# Editing a nanobody against an EfeO-type cupredoxin-like protein

The surface this nanobody covers is a patch of loops and neighbouring strands on an EfeO-type cupredoxin-like domain-containing protein, where prolines and a leucine lie among polar and charged side chains. All structures and binding outcomes here are computed, not measured.

Target sequence: MRFAARSLWLASPALASLLFACAIGGQPEHSRTQGFTDERSAVQVVSAKIGAKNVFVPSTIVLTAGTGRVLSVFNDTDTPHGFKIPALGVETVLQPGQETKIELPPLEGGHIYEINCHLHPAHRHATLVVLDAK

Starting nanobody: EVQLVESGGGLVQAGGSLRLSCAASGSTVSDNDLGWYRQAPGKQRVVVASIFSVGIIDYSNSVKGRFTISRDNAKNTVYLQMNSLKPEDTAVYYCWLLDDDDESYWGQGTQVTVSS

Modelled complex:
Amino acid sequence: MRFAARSLWLASPALASLLFACAIGGQPEHSRTQGFTDERSAVQVVSAKIGAKNVFVPSTIVLTAGTGRVLSVFNDTDTPHGFKIPALGVETVLQPGQETKIELPPLEGGHIYEINCHLHPAHRHATLVVLDAK
Amino acid sequence: EVQLVESGGGLVQAGGSLRLSCAASGSTVSDNDLGWYRQAPGKQRVVVASIFSVGIIDYSNSVKGRFTISRDNAKNTVYLQMNSLKPEDTAVYYCWLLDDDDESYWGQGTQVTVSS
């Protein structure tokens, strides 16, 4: 299973198109990794090893308040990793080479949540930012 | 140098049991993540069972309820008890260790063959 993660796209089309991207060279290109199903309403996250570090990509996920939010998390490594958002009661194990769809509970705006790996304490954390709905 | 030596593989009839052992040296099984992977002919190596240094155990869905991973810290050894074996469990089984620097070490593998 391949993931071309070097020029990573943000979760939603709007976020990716934000392009803000300063990026790095014009509009960031959308990159579709092998292993995700074609579910456009889900925010895509990859658990990967980059250099010597286990990371979640993107490391900051921005959503608006509401219900029905889904994360699609693909484990692009050869070992299981945890996916835990303690304050939201989310906890699951990501199997190697597999996509895991995680339905989030209703989200209230104005919150920042930590995403961590409960299997590997040294795994780099990610952040979920929930903005007020508008 | 981390070394992992597997043993306990062999030929067994469907429904039978085997216990695999993995003796570790150069690293401590209680301080690291360990697991068992398997590779069937023509397929990719896949995880079967893991025991993490934090004490959490995880199994693939295909073996949950039939296989049990455990460790003996005094012998620096990790085990895989395989019950209710099926022909689709036929594979080379590898012991795996992940240290706190995220370096992987693999054993040489032990063949398990389940005849119908």
């Amino acid at each position: 299973m391949r993931f071309a993660a070097r020029s990573l796209w943000l979760a939603s089309p709007a976020l990716a198109s934000l392009l803000f991207a300063c990026a790095i060279g014009g509009q960031p290109e959308h990159s579709r990794t092998q292993g995700f199903t074609d579910e456009r309403s889900a925010v895509q996250v990859v658990s990967a090893k980059i250099g010597a570090k286990n990371v979640f990509v993107p490391s900051t996920i921005v959503l608006t308040a509401g219900t029905g939010r889904v994360l699609s998390v693909f484990n692009d490594t050869d070992t299981p990793h945890g996916f835990k958002i303690p304050a939201l009661g989310v906890e699951t194990v990501l199997q190697p080479g597999q996509e895991t769809k995680i339905e989030l509970p209703p989200l209230e705006g104005g919150h920042i949540y930590e995403i961590n790996c409960h299997l590997h304490p040294a795994h780099r954390h990610a952040t979920l930012v929930v903005l007020d709905a508008k | 140098e981390v070394q992992l030596v597997e043993s306990g593989g062999g030929l067994v009839q469907a429904g039978g049991s085997l216990r695999l052992s993995c003796a570790a040296s150069g690293s401590t099984v209680s301080d690291n993540d360990l697991g068992w992977y398997r590779q069937a002919p023509g397929k990719q190596r896949v995880v079967v069972a893991s025991i993490f240094s934090v004490g959490i155990i995880d199994y693939s869905n295909s073996v949950k309820g039939r296989f049990t991973i455990s460790r003996d810290n005094a012998k620096n050894t990790v085990y895989l008890q395989m019950n209710s074996l099926k022909p689709e469990d036929t594979a080379v089984y590898y012991c795996w260790l992940l240290d706190d620097d995220d370096e992987s070490y693999w054993g040489q593998g032990t063949q398990v063959t389940v005849s119908s």

Numbering runs sequentially along each chain, without an antibody scheme. Residues belong to the binder unless marked as the target's.

At the start, CDR2 lies against target P80 and L119 to P121, while CDR3 reaches target K49, N54, T79 and H120. CDR1 and the framework add further contacts. Each mutant is made from, and compared with, the best design so far, called the incumbent.

## I56W + D58Q + L98R

How does I56W + D58Q + L98R stack up against the starting design?

Result: Far behind it in predicted binding. In CDR2, I56 originally rests on target L119, and D58 touches target V93 and hydrogen-bonds to target Q95. In CDR3, L98 meets target H120. The mutant cannot be placed reliably, so the effects of added bulk and altered charge cannot be separated.

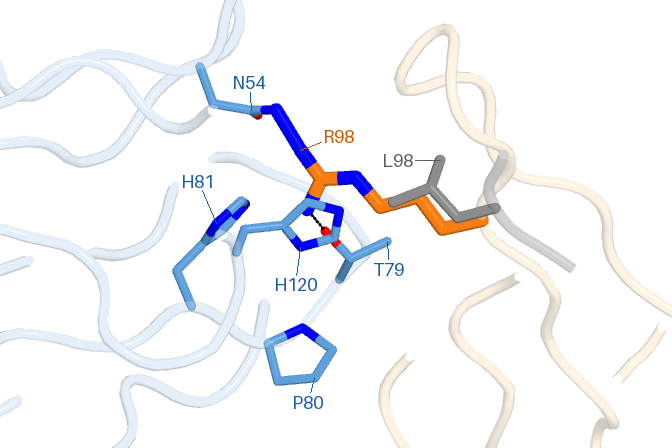
L98R, with the old side chain gray, the new one orange, and target N54, T79, P80, H81 and H120 blue. Dashes in these pictures mark polar contacts in a single prediction; the text follows the consensus of the predictions, so the two can differ.

## F52M + L98F + D102N

How does F52M + L98F + D102N change binding?

Result: It sharply erodes predicted binding. In the incumbent, CDR2's F52 lies against target P80, L119 and H120, while CDR3's D102 hydrogen-bonds to target N54 and, through its backbone, target K49. No dependable arrangement emerges for the mutant, and no single edit can be blamed.

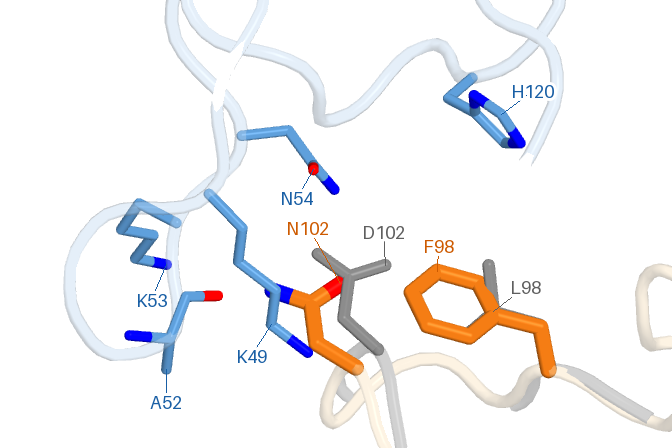
D102N and L98F, overlaid on the earlier pose, near target K49, N54 and H120.

## L98F

Would L98F alone strengthen the binder's grip?

Result: Yes, predicted binding strengthens, and this mutant becomes the incumbent. Leucine touches only target H120, whereas phenylalanine also reaches target T79, so the broader ring probably fills this space better. Nearby, W96 gains target P80 as V47 loses it, E103 forms a salt bridge with target K49, and S104 hydrogen-bonds to target D78.

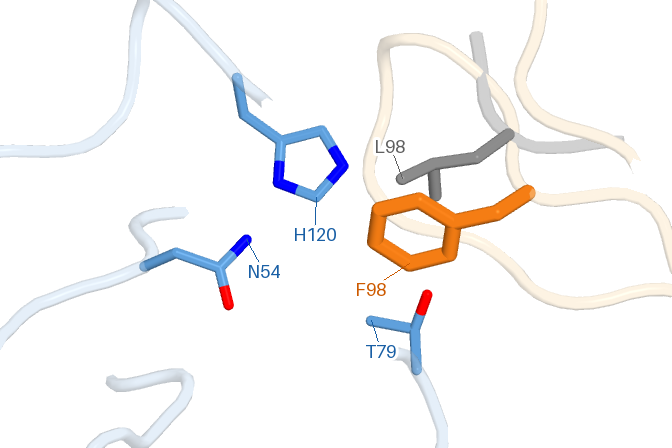
L98F beside target N54, T79 and H120.

## L34T + F98L + S104D

How does L34T + F98L + S104D look for binding?

Result: Poor, as modelled binding deteriorates. Position 34 in CDR1 has no steady target contact either way. Leucine at 98 gives up target T79, and D104 trades the bond to target D78 for a salt bridge with target K49, which E103 loses. The binder also shifts, parting D58 from target V93 and W96 from target P80. Losing the ring plausibly contributes.

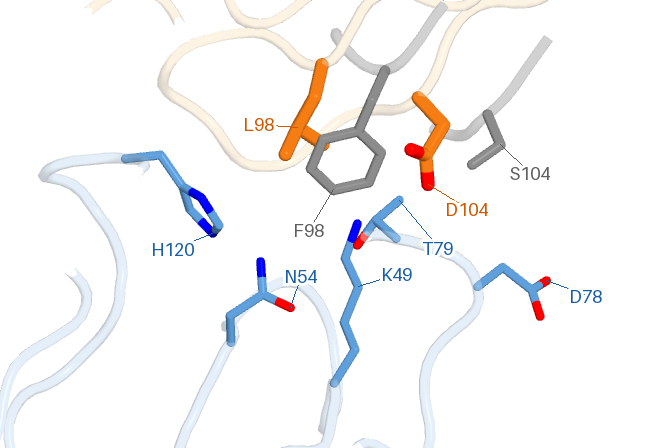
F98L and S104D with target K49, N54, D78, T79 and H120.

## W96F

Does W96F hurt or help binding?

Result: It hurts, by prediction. Tryptophan in CDR3 spans target T79 and P80, but phenylalanine keeps only the threonine, and S104 loses its bond to target D78. The smaller ring seems to cover too little of this loop.

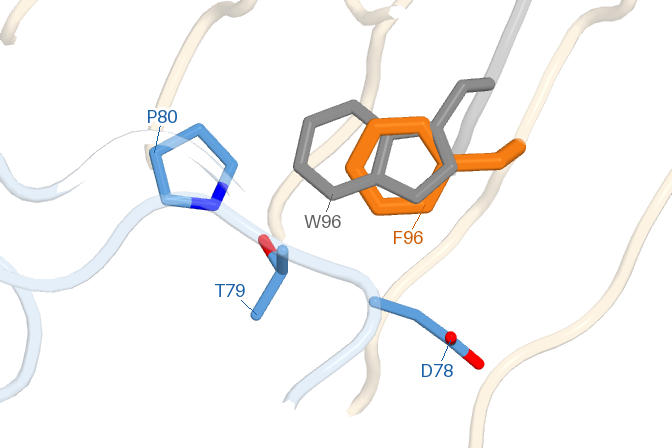
W96F beside target D78, T79 and P80.

## S53R

Where does S53R stand against the incumbent?

Result: Ahead in predicted binding, so S53R is carried forward with L98F. The CDR2 serine makes no steady target contact, and arginine only grazes target L119 and H120. Elsewhere, F98 gains target H81 while S104 loses its bond to target D78. These small changes do not clearly explain the gain.

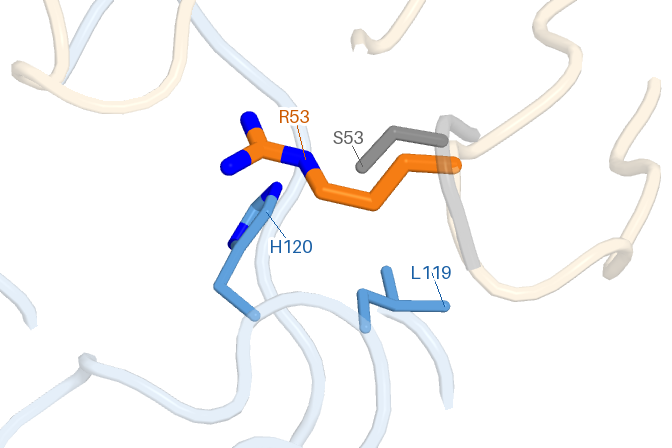
S53R near target L119 and H120.

## D33M

What does D33M do to binding?

Result: It severely erodes computed binding. D33 in CDR1 hydrogen-bonds to target H120, and the mutant finds no trustworthy placement. Methionine cannot replace a carboxylate as a partner for histidine, which suggests that this polar contact is an anchor.

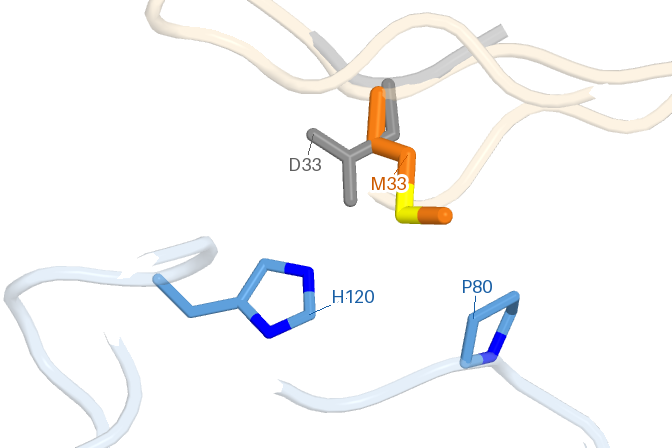
D33M, overlaid on the earlier pose, with target P80 and H120.

## D33L + V54M + D102N

Would D33L + V54M + D102N tighten the grip?

Result: No, the predicted grip is much weaker. The edits affect D33's bond to target H120, the packing of CDR2's V54 against target L119 and P121, and D102's bonds to target K49 and N54. The new contacts are too uncertain to read. Another nonpolar residue at 33 is a likely cause, though it is not isolated here.

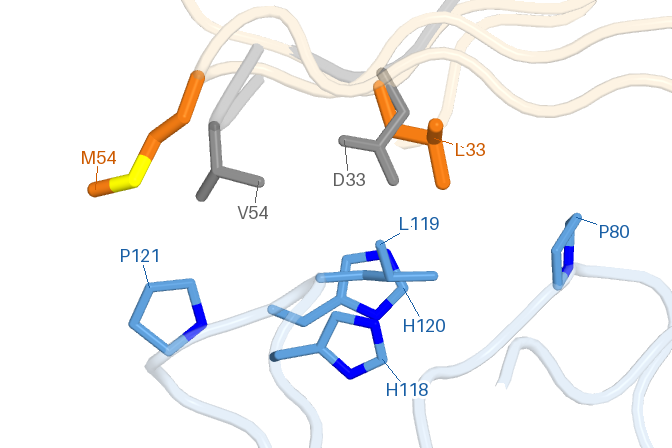
V54M and D33L, overlaid on the earlier pose, with target P80 and H118 to P121.

## D102E

What is the outlook for binding with D102E?

Result: Unremarkable, with predicted binding about the same, so the incumbent stays. Glutamate keeps the charge and the bonds to target K49 and N54. It also packs against that asparagine and bonds to its backbone, but the extra contacts bring no evident benefit.

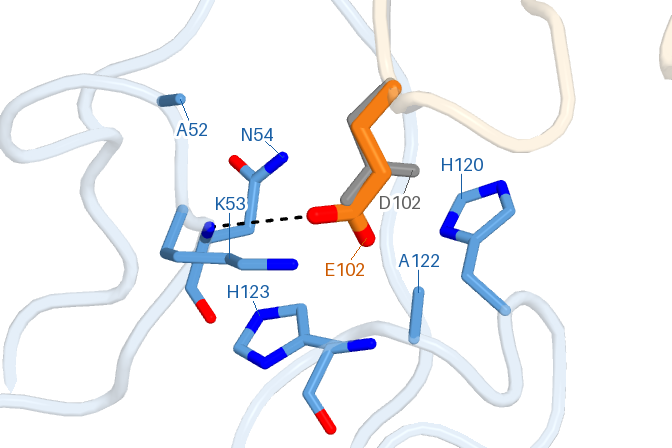
D102E, with the old binder overlaid on the new pose, near target A52, N54, H120 and A122.

## W96L

Does W96L help binding or hurt it?

Result: It hurts predicted binding. Where tryptophan covers target T79 and P80, leucine merely brushes target D78. F98 also loses target H81 and H120, although F52 picks up the latter. As with W96F, a smaller side chain appears unable to replace the broad indole ring.

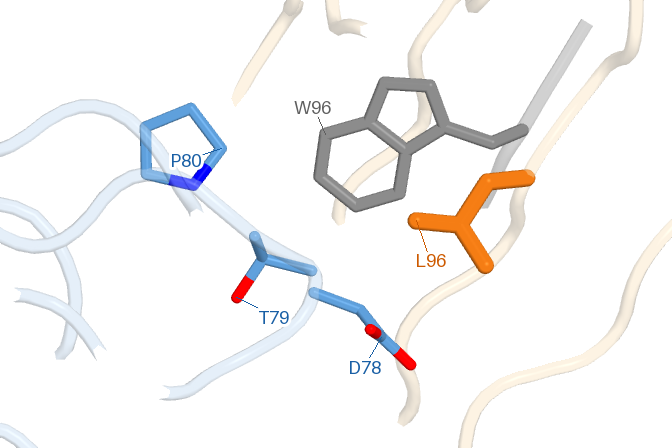
W96L beside target D78, T79 and P80.

## R53Y + I56L + F98L

How does R53Y + I56L + F98L compare with the incumbent?

Result: Far behind it in modelled binding. Before the edits, R53 skims target L119 and H120, I56 leans on target L119, and F98 meets target T79, H81 and H120. Afterwards, no credible complex forms in the model. Both earlier gains are replaced at once, and each edit's share is unknown.

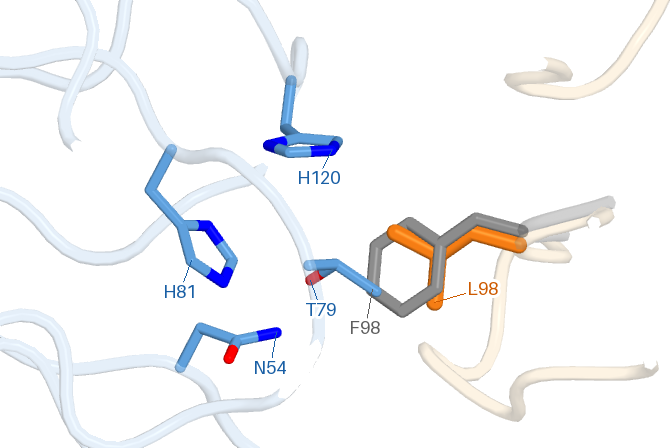
F98L with target N54, T79, H81 and H120.

## S50M + F52L + D102T

How does S50M + F52L + D102T affect binding?

Result: It greatly reduces predicted binding. In the incumbent, CDR2's S50 just reaches target P80, F52 covers target P80 and L119, and D102 bonds to target K49 and N54. The mutant's position is unresolved. Crowding near the proline or losing the ring at 52 could be responsible, as could the edit at 102.

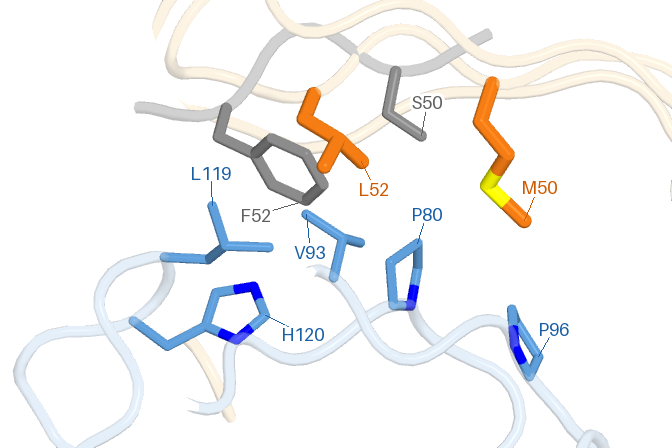
F52L and S50M with target P80, V93, P96, L119 and H120.

## F52D + R53S + F98Y

Would F52D + R53S + F98Y give a firmer hold?

Result: No, the computed hold is far weaker. The edits alter both rings facing the target's T79 to H81 and L119 to H120 stretches and remove the arginine, leaving no reliable pose. A charge at 52 beside nonpolar target P80 and L119 is probably costly, but this mutant cannot judge any edit alone.

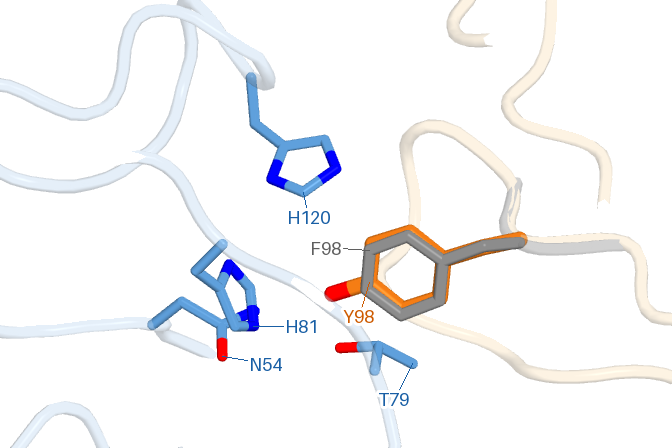
F98Y, overlaid on the earlier pose, with target N54, T79, H81 and H120.

## D102G

How does D102G look for binding?

Result: Poor, with predicted binding declining. Glycine keeps the backbone bond to target K49 but has no side chain to bond with target N54. That loss, perhaps with a more flexible CDR3, would explain why glutamate is tolerated here and glycine fares worse.

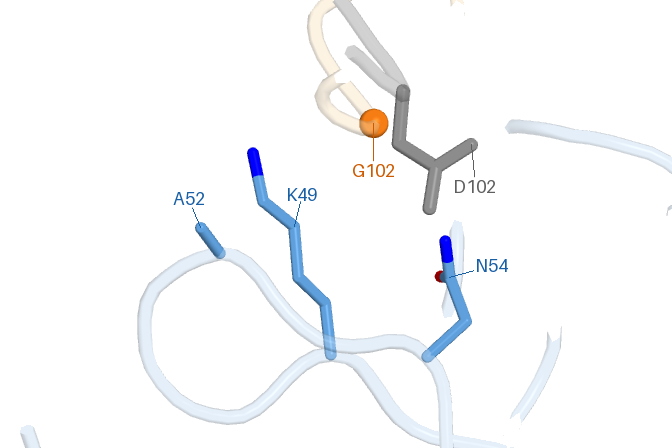
D102G beside target K49, A52 and N54.

## L34V + F98Y + D102E

Does L34V + F98Y + D102E hurt or help?

Result: It helps predicted binding, and all three edits enter the incumbent. Y98 keeps target T79 and H120, loses target H81, and adds a hydrogen bond to target N54. E102 retains the bonds to target K49 and N54, while V34, like leucine, has no steady target contact. The tyrosine hydroxyl is an appealing explanation, since D102E alone is neutral, but its effect is not isolated.

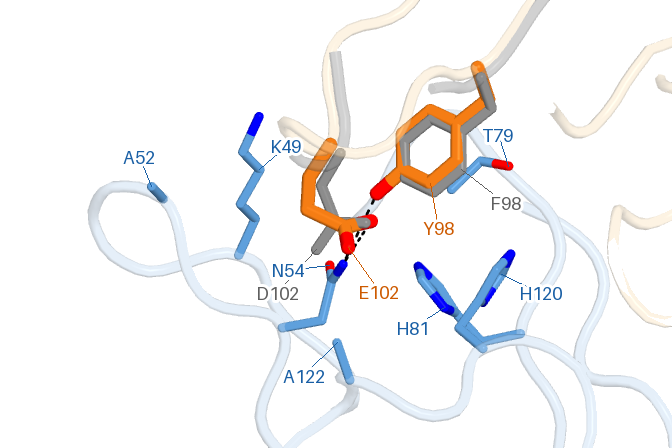
F98Y and D102E with target K49, N54, T79, H81 and H120.

## F52I

How does F52I measure up to the incumbent?

Result: Far behind it in predicted binding. Phenylalanine lies across target P80 and L119, and with isoleucine the binder cannot be confidently placed. Hydrophobicity alone seems insufficient, and a flat ring probably suits this surface better than a branched chain.

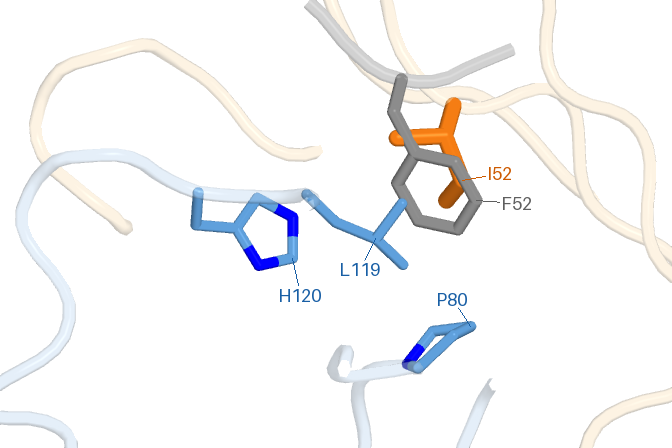
F52I beside target P80, L119 and H120.

## S104R

How does S104R change binding?

Result: It erodes modelled binding badly. Serine scarcely meets target D78, whereas arginine packs against it, bonds to its backbone and forms a salt bridge. Meanwhile, W96 loses target T79. Disturbed tryptophan packing may outweigh the new pairing, though the contacts hardly explain so large a drop.

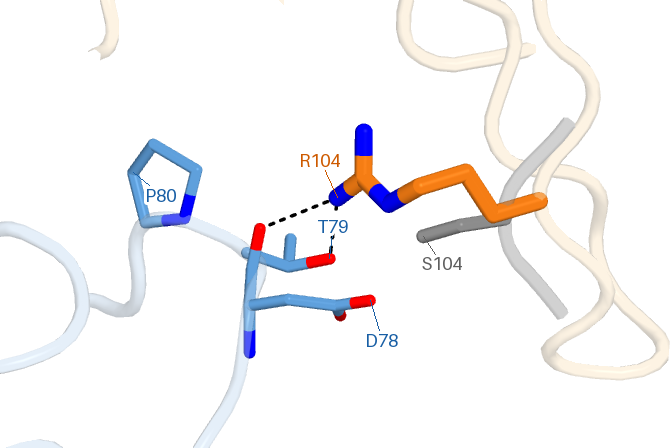
S104R with target D78, T79 and P80.

## Y98L

Would Y98L strengthen the grip?

Result: No, it weakens the predicted grip. Leucine keeps target T79 but loses the packing against target H120 and the hydrogen bond to target N54. Together with L98F, this points to a preference for an aromatic ring here.

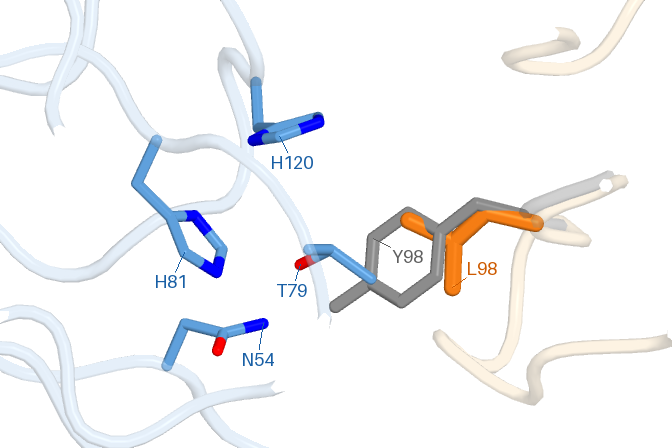
Y98L with target N54, T79, H81 and H120.

## What does this target want from a binder?

The best design carries L34V + S53R + L98Y + D102E. Its predicted binding is far better than the start's, and its interface is modelled with moderate confidence.

Final nanobody: EVQLVESGGGLVQAGGSLRLSCAASGSTVSDNDVGWYRQAPGKQRVVVASIFRVGIIDYSNSVKGRFTISRDNAKNTVYLQMNSLKPEDTAVYYCWLYDDDEESYWGQGTQVTVSS

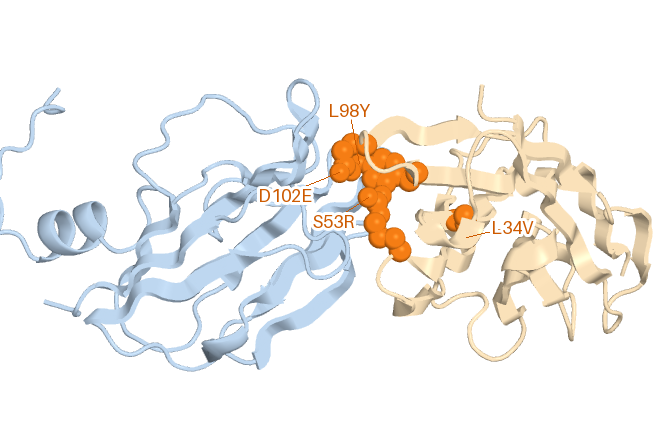
The whole final complex, with the target pale blue, the binder pale orange, and side chains that differ from the start as orange spheres.

The predictions favor an aromatic core: F52 against target P80 and L119, the large W96 over target T79 and P80, and phenylalanine or tyrosine at 98 against target T79 and H120. They also favor D33 as a partner for target H120, and aspartate or glutamate at 102 to reach target N54. Arginine is preferred to serine at 53, for unclear reasons.

Other modelled contacts are not tested singly. Nonpolar V47, V54 and I56 cover the target's prolines and L119, while Y37, D58 and E103 make polar contacts with target D78, Q95 and K49, respectively.

The predictions argue against nonaromatic residues at 52, leucine at 98, smaller side chains at 96, nonpolar ones at 33, glycine at 102 and arginine at 104. They favor keeping the central packing intact over adding a salt bridge beside it.